Shaping a nanobody against a RING-type E3 ubiquitin transferase

The target, from Dreissena polymorpha and possibly one domain of the full protein: MSASTSRQDLCPICKEEIEISKNNWVAIQWKGVKGINEASVKRKDNLVIEAGTKVHKKCRQHYTNDKSIKSYVEKQSCSSVQKRTTRQSS

The starting nanobody: QVQLVESGGGLVQTGGSLRLSCAASGRTIIDYRIGWFRQAPGKEREFVSSINVLLGSTFYANSVKGRFTISRDNAKNTVYLQMNSLKAEDTAVYYCAALDVYSAGRGNPEAYDYWGQGTQVTVSS

In silico complex, binder last:
């Protein structure tokens, strides 16, 4: 919503605003890019980021965590098995 | 997968307070956005509040801003909704719901994958 935020400072992982004045974000450098992109491959969620992208520190940590990845993949496997009439409406 | 159980509903007078709890089991809540929704008889389920448990960021419907506060206790795997200055229009069944933490924050109940059974809140004058 442009009324609530008009800046492009959104964390691409969680899709929530990054408040530049807070100490809870980082600009990802190339090693961090590699880690996030590797996690995206494991998650099969098509997230691709570039060096310099701002992310929340907690999102980066959680997104690349092996237990969190496993939990996510398990949820997606369960969802992909269920075939319902509602899969197109969102 | 994740199971959600609401508690803390009841009968309260206008101006009063209640605290609802959403206790989660099966999965840690840090993997989810937890939302509170409510439904009054004959009306559609409406968004009340949500929290990104990982970040602690919160969102509120305009009708409850300043009166309701959502919070989390990760050690207890529980999300709370503190409801103050209650009004008759707050009377409803309150549900907690879970959506993957990295899904876009939606106020649409159809986007949420997991739901509790609901707890009744009745505000009388």
């Amino acid at each position: 919503m442009s009324a609530s935020t008009s800046r492009q400072d959104l964390c691409p992982i969680c899709k929530e605003e990054i408040e530049i004045s807070k100490n809870n974000w980082v600009a990802i450098q190339w090693k961090g890019v590699k880690g996030i992109n590797e996690a995206s491959v494991k998650r099969k969620d098509n997230l691709v980021i570039e060096a310099g992208t701002k992310v929340h520190k907690k999102c980066r940590q959680h997104y690349t965590n092996d237990k969190s990845i496993k939990s996510y993949v398990e949820k997606q496997s369960c969802s992909s098995v269920q075939k319902r009439t509602t899969r197109q409406s969102s | 997968q994740v199971q959600l159980v609401e508690s803390g509903g009841g009968l309260v007078q206008t101006g009063g307070s209640l605290r609802l709890s959403c206790a989660a089991s099966g999965r840690t809540i840090i993997d989810y956005r937890i939302g509170w929704f409510r439904q009054a008889p004959g009306k559609e389920r409406e968004f009340v509040s949500s929290i990104n448990v990982l970040l602690g960021s919160t969102f509120y419907a305009n009708s409850v801003k300043g009166r309701f506060t959502i919070s989390r206790d990760n050690a207890k795997n529980t999300v709370y909704l503190q409801m103050n200055s209650l009004k008759a229009e707050d009377t409803a069944v309150y549900y907690c719901a879970a959506l993957d933490v990295y899904s876009a924050g939606r106020g649409n109940p159809e986007a949420y994958d997991y739901w509790g059974q609901g707890t009744q809140v009745t505000v009388s004058s």

The target's site includes a loop from I13 to E16, strand residue H56, and helical residues including K58, C59, H62, Y63, S71, Y72, E74 and K75. Numbering is sequential along each chain, with no antibody scheme.

None of these binders has been made or tested, and all structures and binding outcomes are computed. Each step changes the working design, meaning the best so far, and is compared with it.

Problem 1. The binder's CDR3 takes A to R at position 111, where alanine has no stable target contact. Is this a predicted gain or loss for binding?

Solution. Seemingly neither. Arginine also finds no lasting partner, which probably explains the wash. A111 stays.

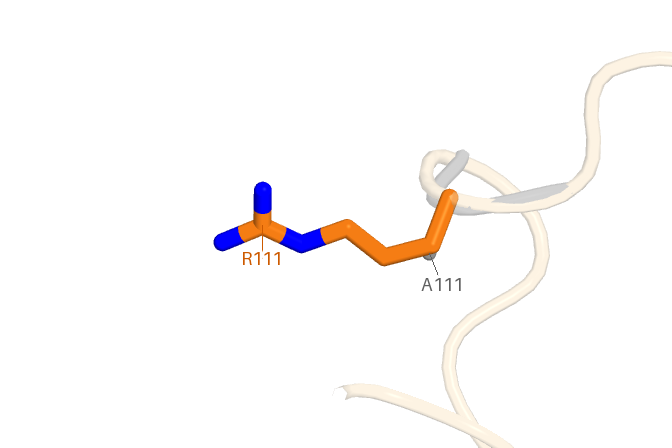
A to R at position 111, with the old binder laid onto the new pose and no target residue near enough to draw; close-ups show old side chains gray, new ones orange and target residues blue. Here and below, any dashes link polar atoms that lie close in one sampled model; the text goes by what most predictions agree on, which may be fewer bonds.

Problem 2. CDR2 takes S to K at position 57, where serine hydrogen-bonds to target E16. How is predicted binding affected?

Solution. It isn't, really. Lysine rests against E16 without forming a salt bridge, and binder L55 now touches E16 too. The packing may offset the lost hydrogen bond. S57 stays.

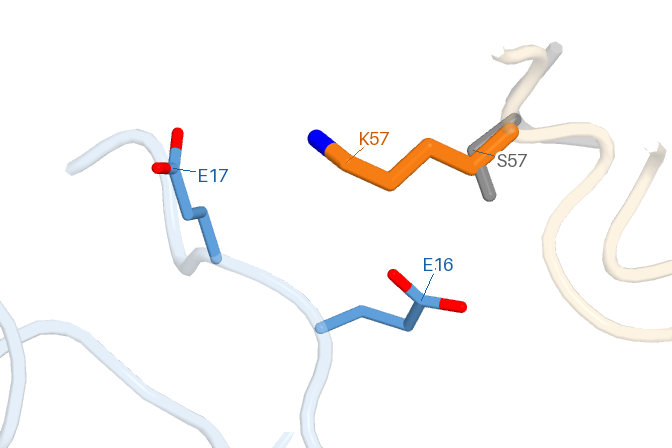
S to K at position 57, with target E16 and E17.

Problem 3. CDR1 takes R to Y at position 27 and D to Q at position 31. R27 salt-bridges to target E74, and D31 hydrogen-bonds to target H62 and S71. Does the pair weaken or strengthen modelled binding?

Solution. It weakens it greatly, leaving no reliable pose to inspect. Disturbing two polar anchors together may be too much, but neither change can be blamed alone. Both are dropped.

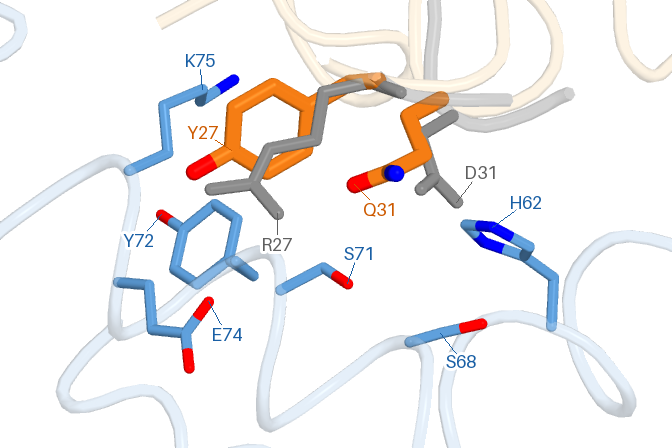
R to Y at position 27 and D to Q at position 31, with target H62, S71, E74 and K75.

Problem 4. CDR1 takes R to K at position 33, where arginine salt-bridges to target E16. Is predicted binding better, worse or the same?

Solution. Better. Lysine keeps the salt bridge, lies against E16 and hydrogen-bonds to the backbone of target C14. Binder A104 gains contact with target K15, while binder Y102 loses its packing on C14. The compact amine probably fits this loop better than arginine's broad tip. K33 joins the working design.

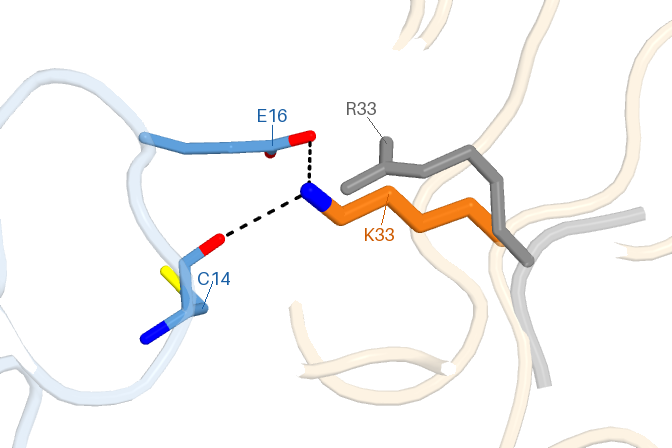
R to K at position 33, with target C14 and E16.

Problem 5. The changes are R to Y at position 27 and, in CDR2, L to S at position 54. R27 now engages target E74, K75 and the S71 backbone, while L54 lies against target K58, C59 and H62. What is the predicted consequence for binding?

Solution. Decline. Y27 keeps only the K75 contact, and S54 merely grazes K58 and H62. Binder L55 loses C59, although binder I30 reaches H62. Serine is probably too small to cover this helix surface, though the changes are not separated. Neither is kept.

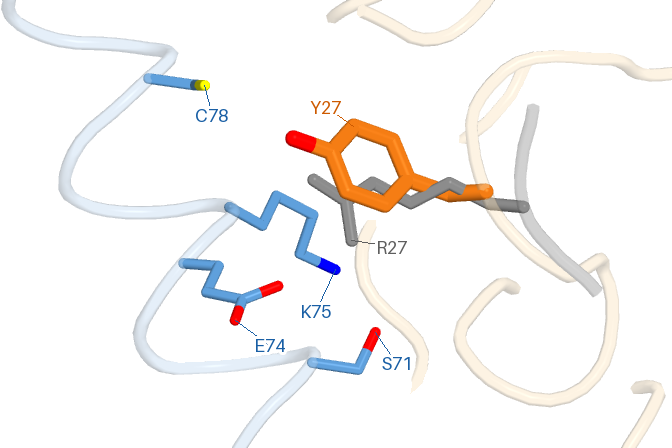
R to Y at position 27, with target S71, E74, K75 and C78.

Problem 6. R to Y at position 27 comes with Y to T at position 102, in CDR3. R27 has the contacts just described. Y102 touches target I13, R43, H62, Y63 and Y72, hydrogen-bonding to H62 and the Y63 backbone, and its own backbone bonds to target K15. Does the variant retain less predicted affinity?

Solution. No, it holds more. T102 keeps just the I13 packing and the backbone bond to K15. Y27 lies against K75, and binder Y32 gains a hydrogen bond to that lysine. These contacts do not readily explain the gain; perhaps the smaller threonine lets the loop settle more easily. Both changes enter the working design.

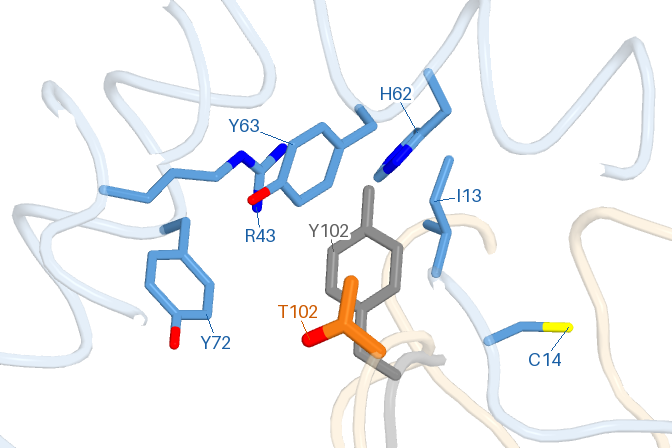
Y to T at position 102, with target I13, R43, H62, Y63 and Y72.

Problem 7. CDR3 takes V to P at position 101 and R to P at position 106. V101 grazes target I13, C14 and H62, and R106 salt-bridges to target E16. Is this a gain or a loss for modelled binding?

Solution. Seemingly a large loss. P101 still brushes I13 and C14, but the R106 salt bridge goes, as does the hydrogen bond from binder Y32 to target K75. Proline restricts the backbone and lacks an amide hydrogen, so the pair may also distort the loop. Both are discarded.

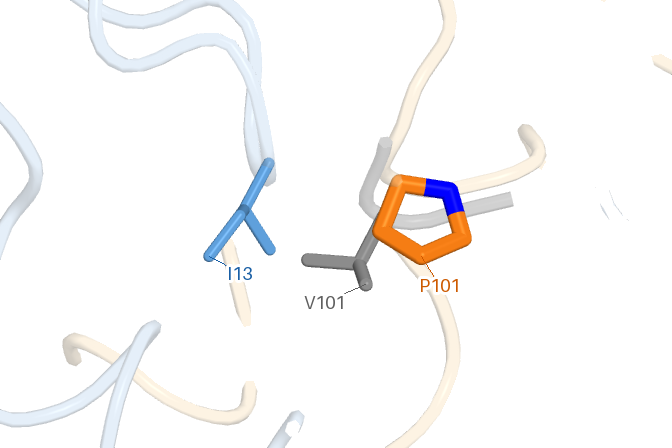
V to P at position 101, with the old binder laid onto the new pose, beside target I13.

Problem 8. The changes are F to E at position 59, in CDR2, and S to Y at position 103, in CDR3. F59 rests on target E16, and S103 lightly touches target C14 and K15. How is predicted binding affected?

Solution. Very negatively, and no trustworthy pose emerges. Glutamate could repel E16, and tyrosine could crowd the target's surface; either might be responsible. The working design stands.

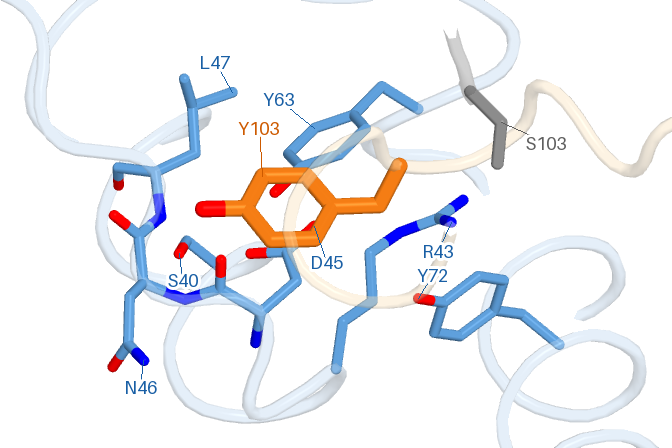
S to Y at position 103, with the variant laid onto the earlier design's pose, near target R43, Y63 and Y72.

Problem 9. Y to R at position 27 accompanies V to P at position 101. Y27 lies against target K75, and V101 skims target I13, C14 and H62. Does this weaken or strengthen predicted binding?

Solution. It weakens it sharply, although R27 regains its bonds to target S71 and E74. Again P101 only brushes I13 and C14, and binder Y32 loses its hydrogen bond to K75. The echo of step 7 casts suspicion on proline. Neither change is kept.

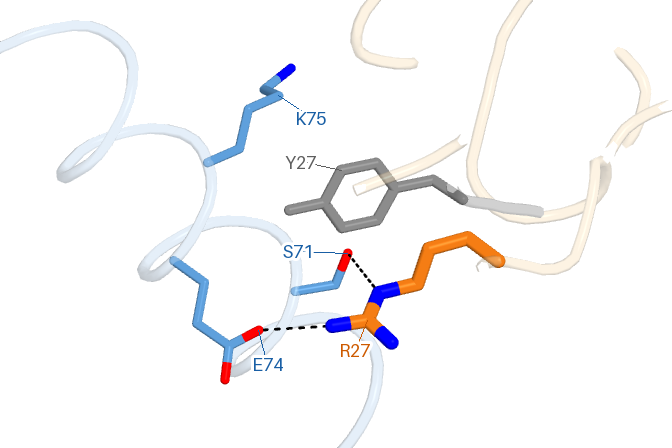
Y to R at position 27, with target S71, E74 and K75.

Problem 10. L to F at position 55, in CDR2, accompanies V to P at position 101. L55 sits against target H56 and C59, and V101 has the same light contacts. Is modelled binding better, worse or the same?

Solution. Much worse, with no dependable pose. Proline's presence in another large loss suggests that position 101 matters for loop shape, and it leaves phenylalanine's own effect unknown. Both are dropped.

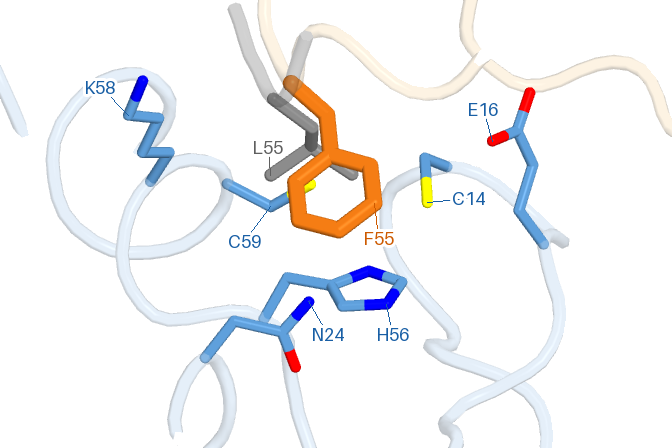
L to F at position 55, with target H56, K58 and C59.

Problem 11. L to S at position 54 comes with S to N at position 103. L54 covers target K58, C59 and H62, and S103 grazes target C14 and K15. What happens to predicted binding?

Solution. Decline, and a steep one. S54 only skims K58, N103 only skims C14, and binder L55 loses C59 as in step 5. L54 may help seat its neighbour, though asparagine could add to the damage. Neither change survives.

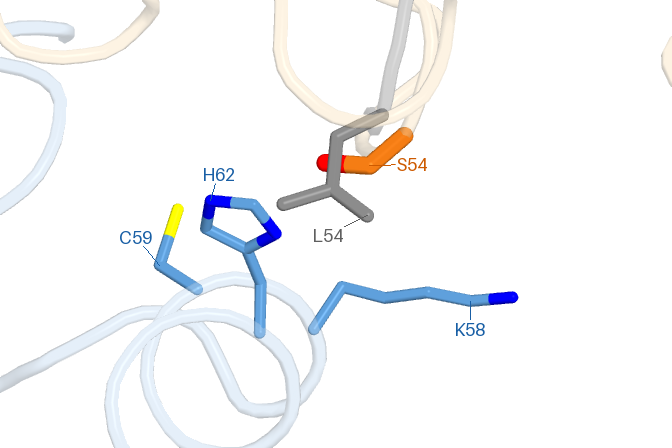
L to S at position 54, with target K58, C59 and H62.

Problem 12. The changes are Y to A at position 32, in CDR1, and L to E at position 55. Y32 packs against and hydrogen-bonds to target K75, and L55 contacts target H56 and C59. Does the variant retain less predicted affinity?

Solution. Yes, it retains less. A32 has no lasting contact. E55 keeps H56 and hydrogen-bonds to target N24 but gives up C59, and binder N52 stops packing against target E16. Lost packing at both positions is a plausible cause. The working design is unchanged.

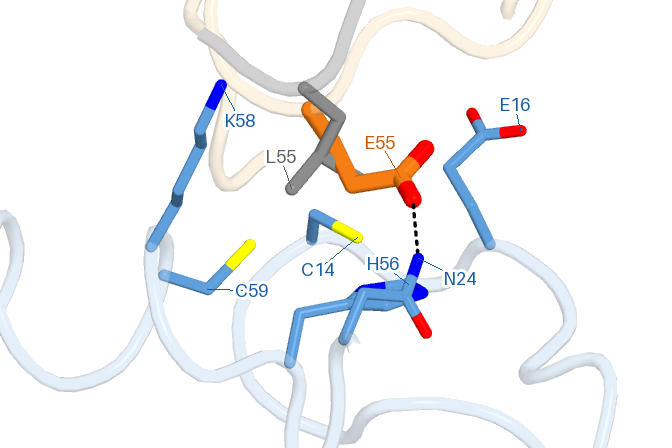
L to E at position 55, with target E16, N24, H56 and C59.

Problem 13. Y to G at position 32 comes with F to L at position 59. Y32 holds target K75, and F59 rests on target E16. Is this a predicted gain or loss for binding?

Solution. Seemingly a heavy loss, without a credible pose. Two aromatic contacts go at once, and glycine may loosen CDR1, so the blame cannot be divided. Both rings stay.

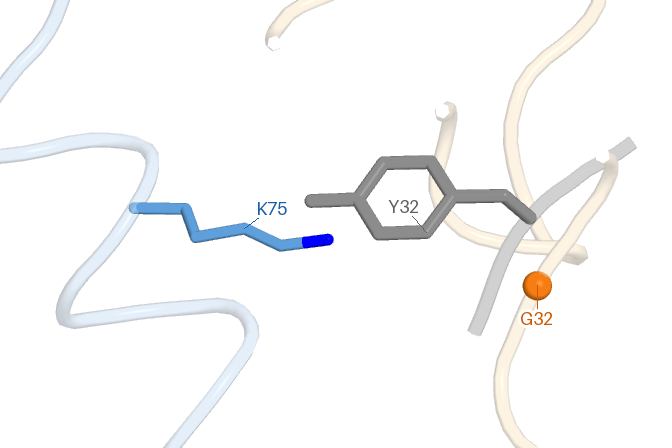
Y to G at position 32, with target K75.

Problem 14. The only change is L to Y at position 54, where leucine meets target K58, C59 and H62. How is modelled binding affected?

Solution. Negatively. Tyrosine keeps K58 and H62 but loses C59. With serine also faring poorly in its pairings, this patch seems to suit a medium, branched hydrophobic side chain. L54 stays.

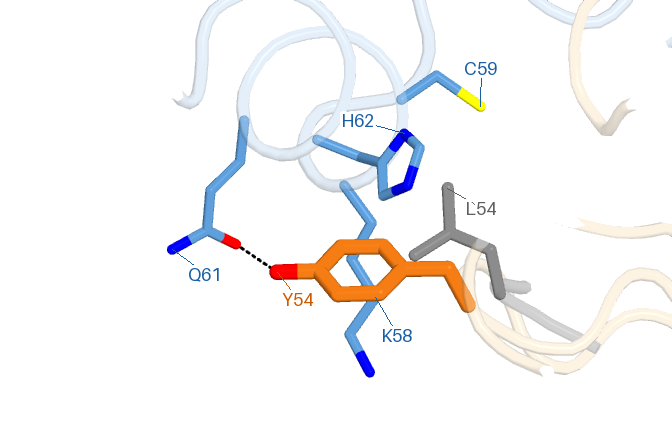
L to Y at position 54, with target K58, C59, Q61 and H62.

Problem 15. L to Y at position 54 now comes with D to S at position 100, in CDR3. L54 has the same contacts, while D100 touches target Y72 and salt-bridges to target K75. Does the pair weaken or strengthen predicted binding?

Solution. It weakens it severely, and the pose becomes uncertain. The drop exceeds that for Y54 alone, suggesting that D100 contributes through its charge, its packing or both. Neither change is kept.

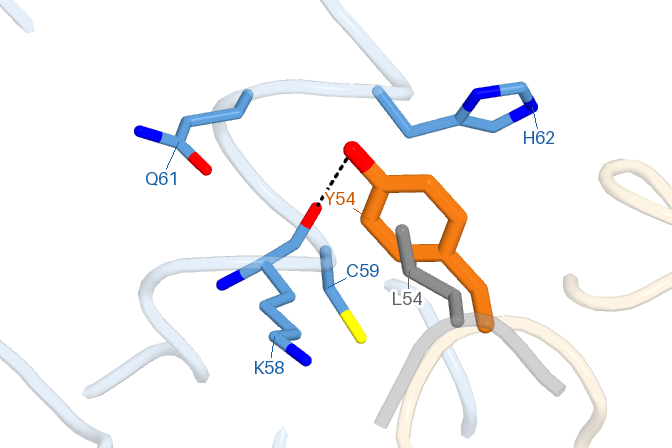
L to Y at position 54, with target K58, C59, Q61 and H62.

Problem 16. The changes are Y to T at position 27 and L to R at position 55. Y27 lies against target K75, and L55 against target H56 and C59. Is predicted binding better, worse or the same?

Solution. About the same. T27 makes no stable contact. R55 preserves both packing contacts, hydrogen-bonds to H56 and salt-bridges to target E16. A gain at one position may cancel a loss at the other, or both may matter little. The working design stands.

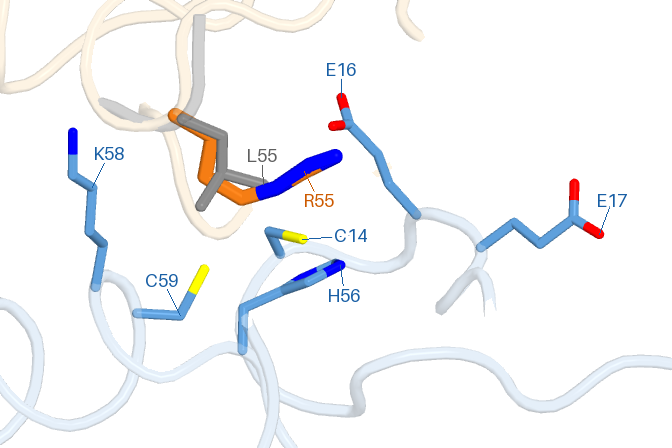
L to R at position 55, with target E16, H56 and C59.

Problem 17. Y to F at position 32 comes with E to L at position 110, in CDR3. Y32 packs against and hydrogen-bonds to target K75, while E110 has no lasting target contact. What is the predicted consequence for binding?

Solution. Improvement. F32 still lies along K75, whose salt bridge shifts from binder D100 to binder D31. The ring therefore seems to matter more than the hydroxyl. L110 makes no stable contact, but an indirect effect cannot be excluded. Both changes are kept.

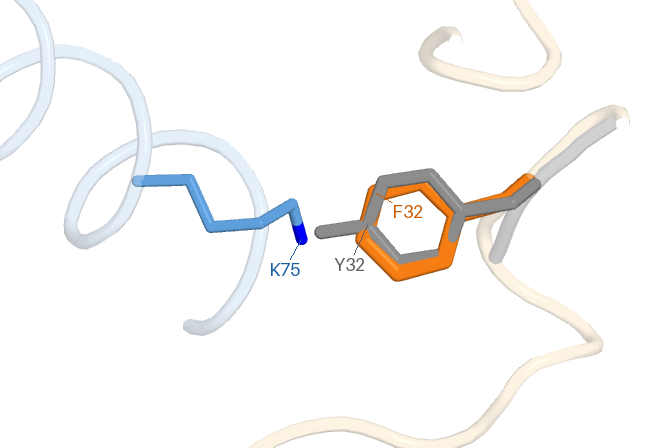
Y to F at position 32, with target K75.

The best design overall carries Y27, F32, K33, T102 and L110. It is predicted to bind far better than the start, with a confidently modelled interface.

Its sequence: QVQLVESGGGLVQTGGSLRLSCAASGYTIIDFKIGWFRQAPGKEREFVSSINVLLGSTFYANSVKGRFTISRDNAKNTVYLQMNSLKAEDTAVYYCAALDVTSAGRGNPLAYDYWGQGTQVTVSS

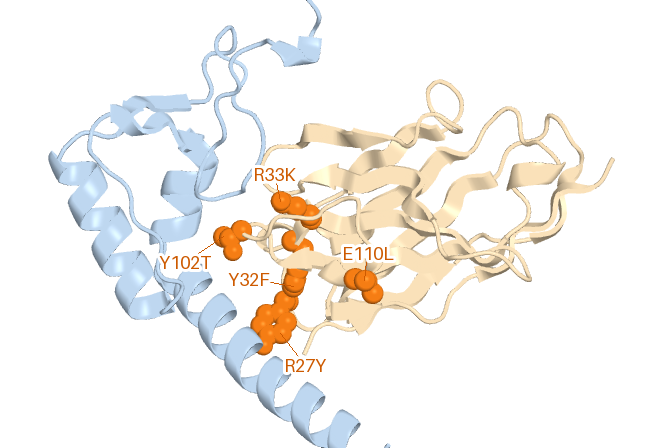
The whole final complex, with the target pale blue, the binder pale orange and side chains that differ from the start as orange spheres.

The predictions favor surrounding target E16 with positive charges from binder K33 and R106, a hydrogen bond from N52 and the ring of F59. Lysine is preferred to arginine at position 33, where it also reaches the target's C14 backbone. Along the same target loop, the small binder residue T102 suffices to touch I13 and make a backbone bond to K15.

On the target's K58, C59 and H62 patch, they favor leucine at binder position 54, with position 55 covering target H56 and C59 through leucine or possibly arginine. Around target K75 they favor an aromatic ring at binder position 32 and nearby acids, with D31 also bonding to target H62 and D100 touching target Y72. Binder Y27 adds contacts to target S71, E74 and K75, although that position appears more tolerant.

The clearest choices to avoid are tyrosine or serine at binder position 54 and proline at 101. Variants that strip the ring from 32 or 59, enlarge 103, or remove the charge at 31, 100 or 106 also fare poorly in the predictions, but each carries a second change, so those warnings are less certain.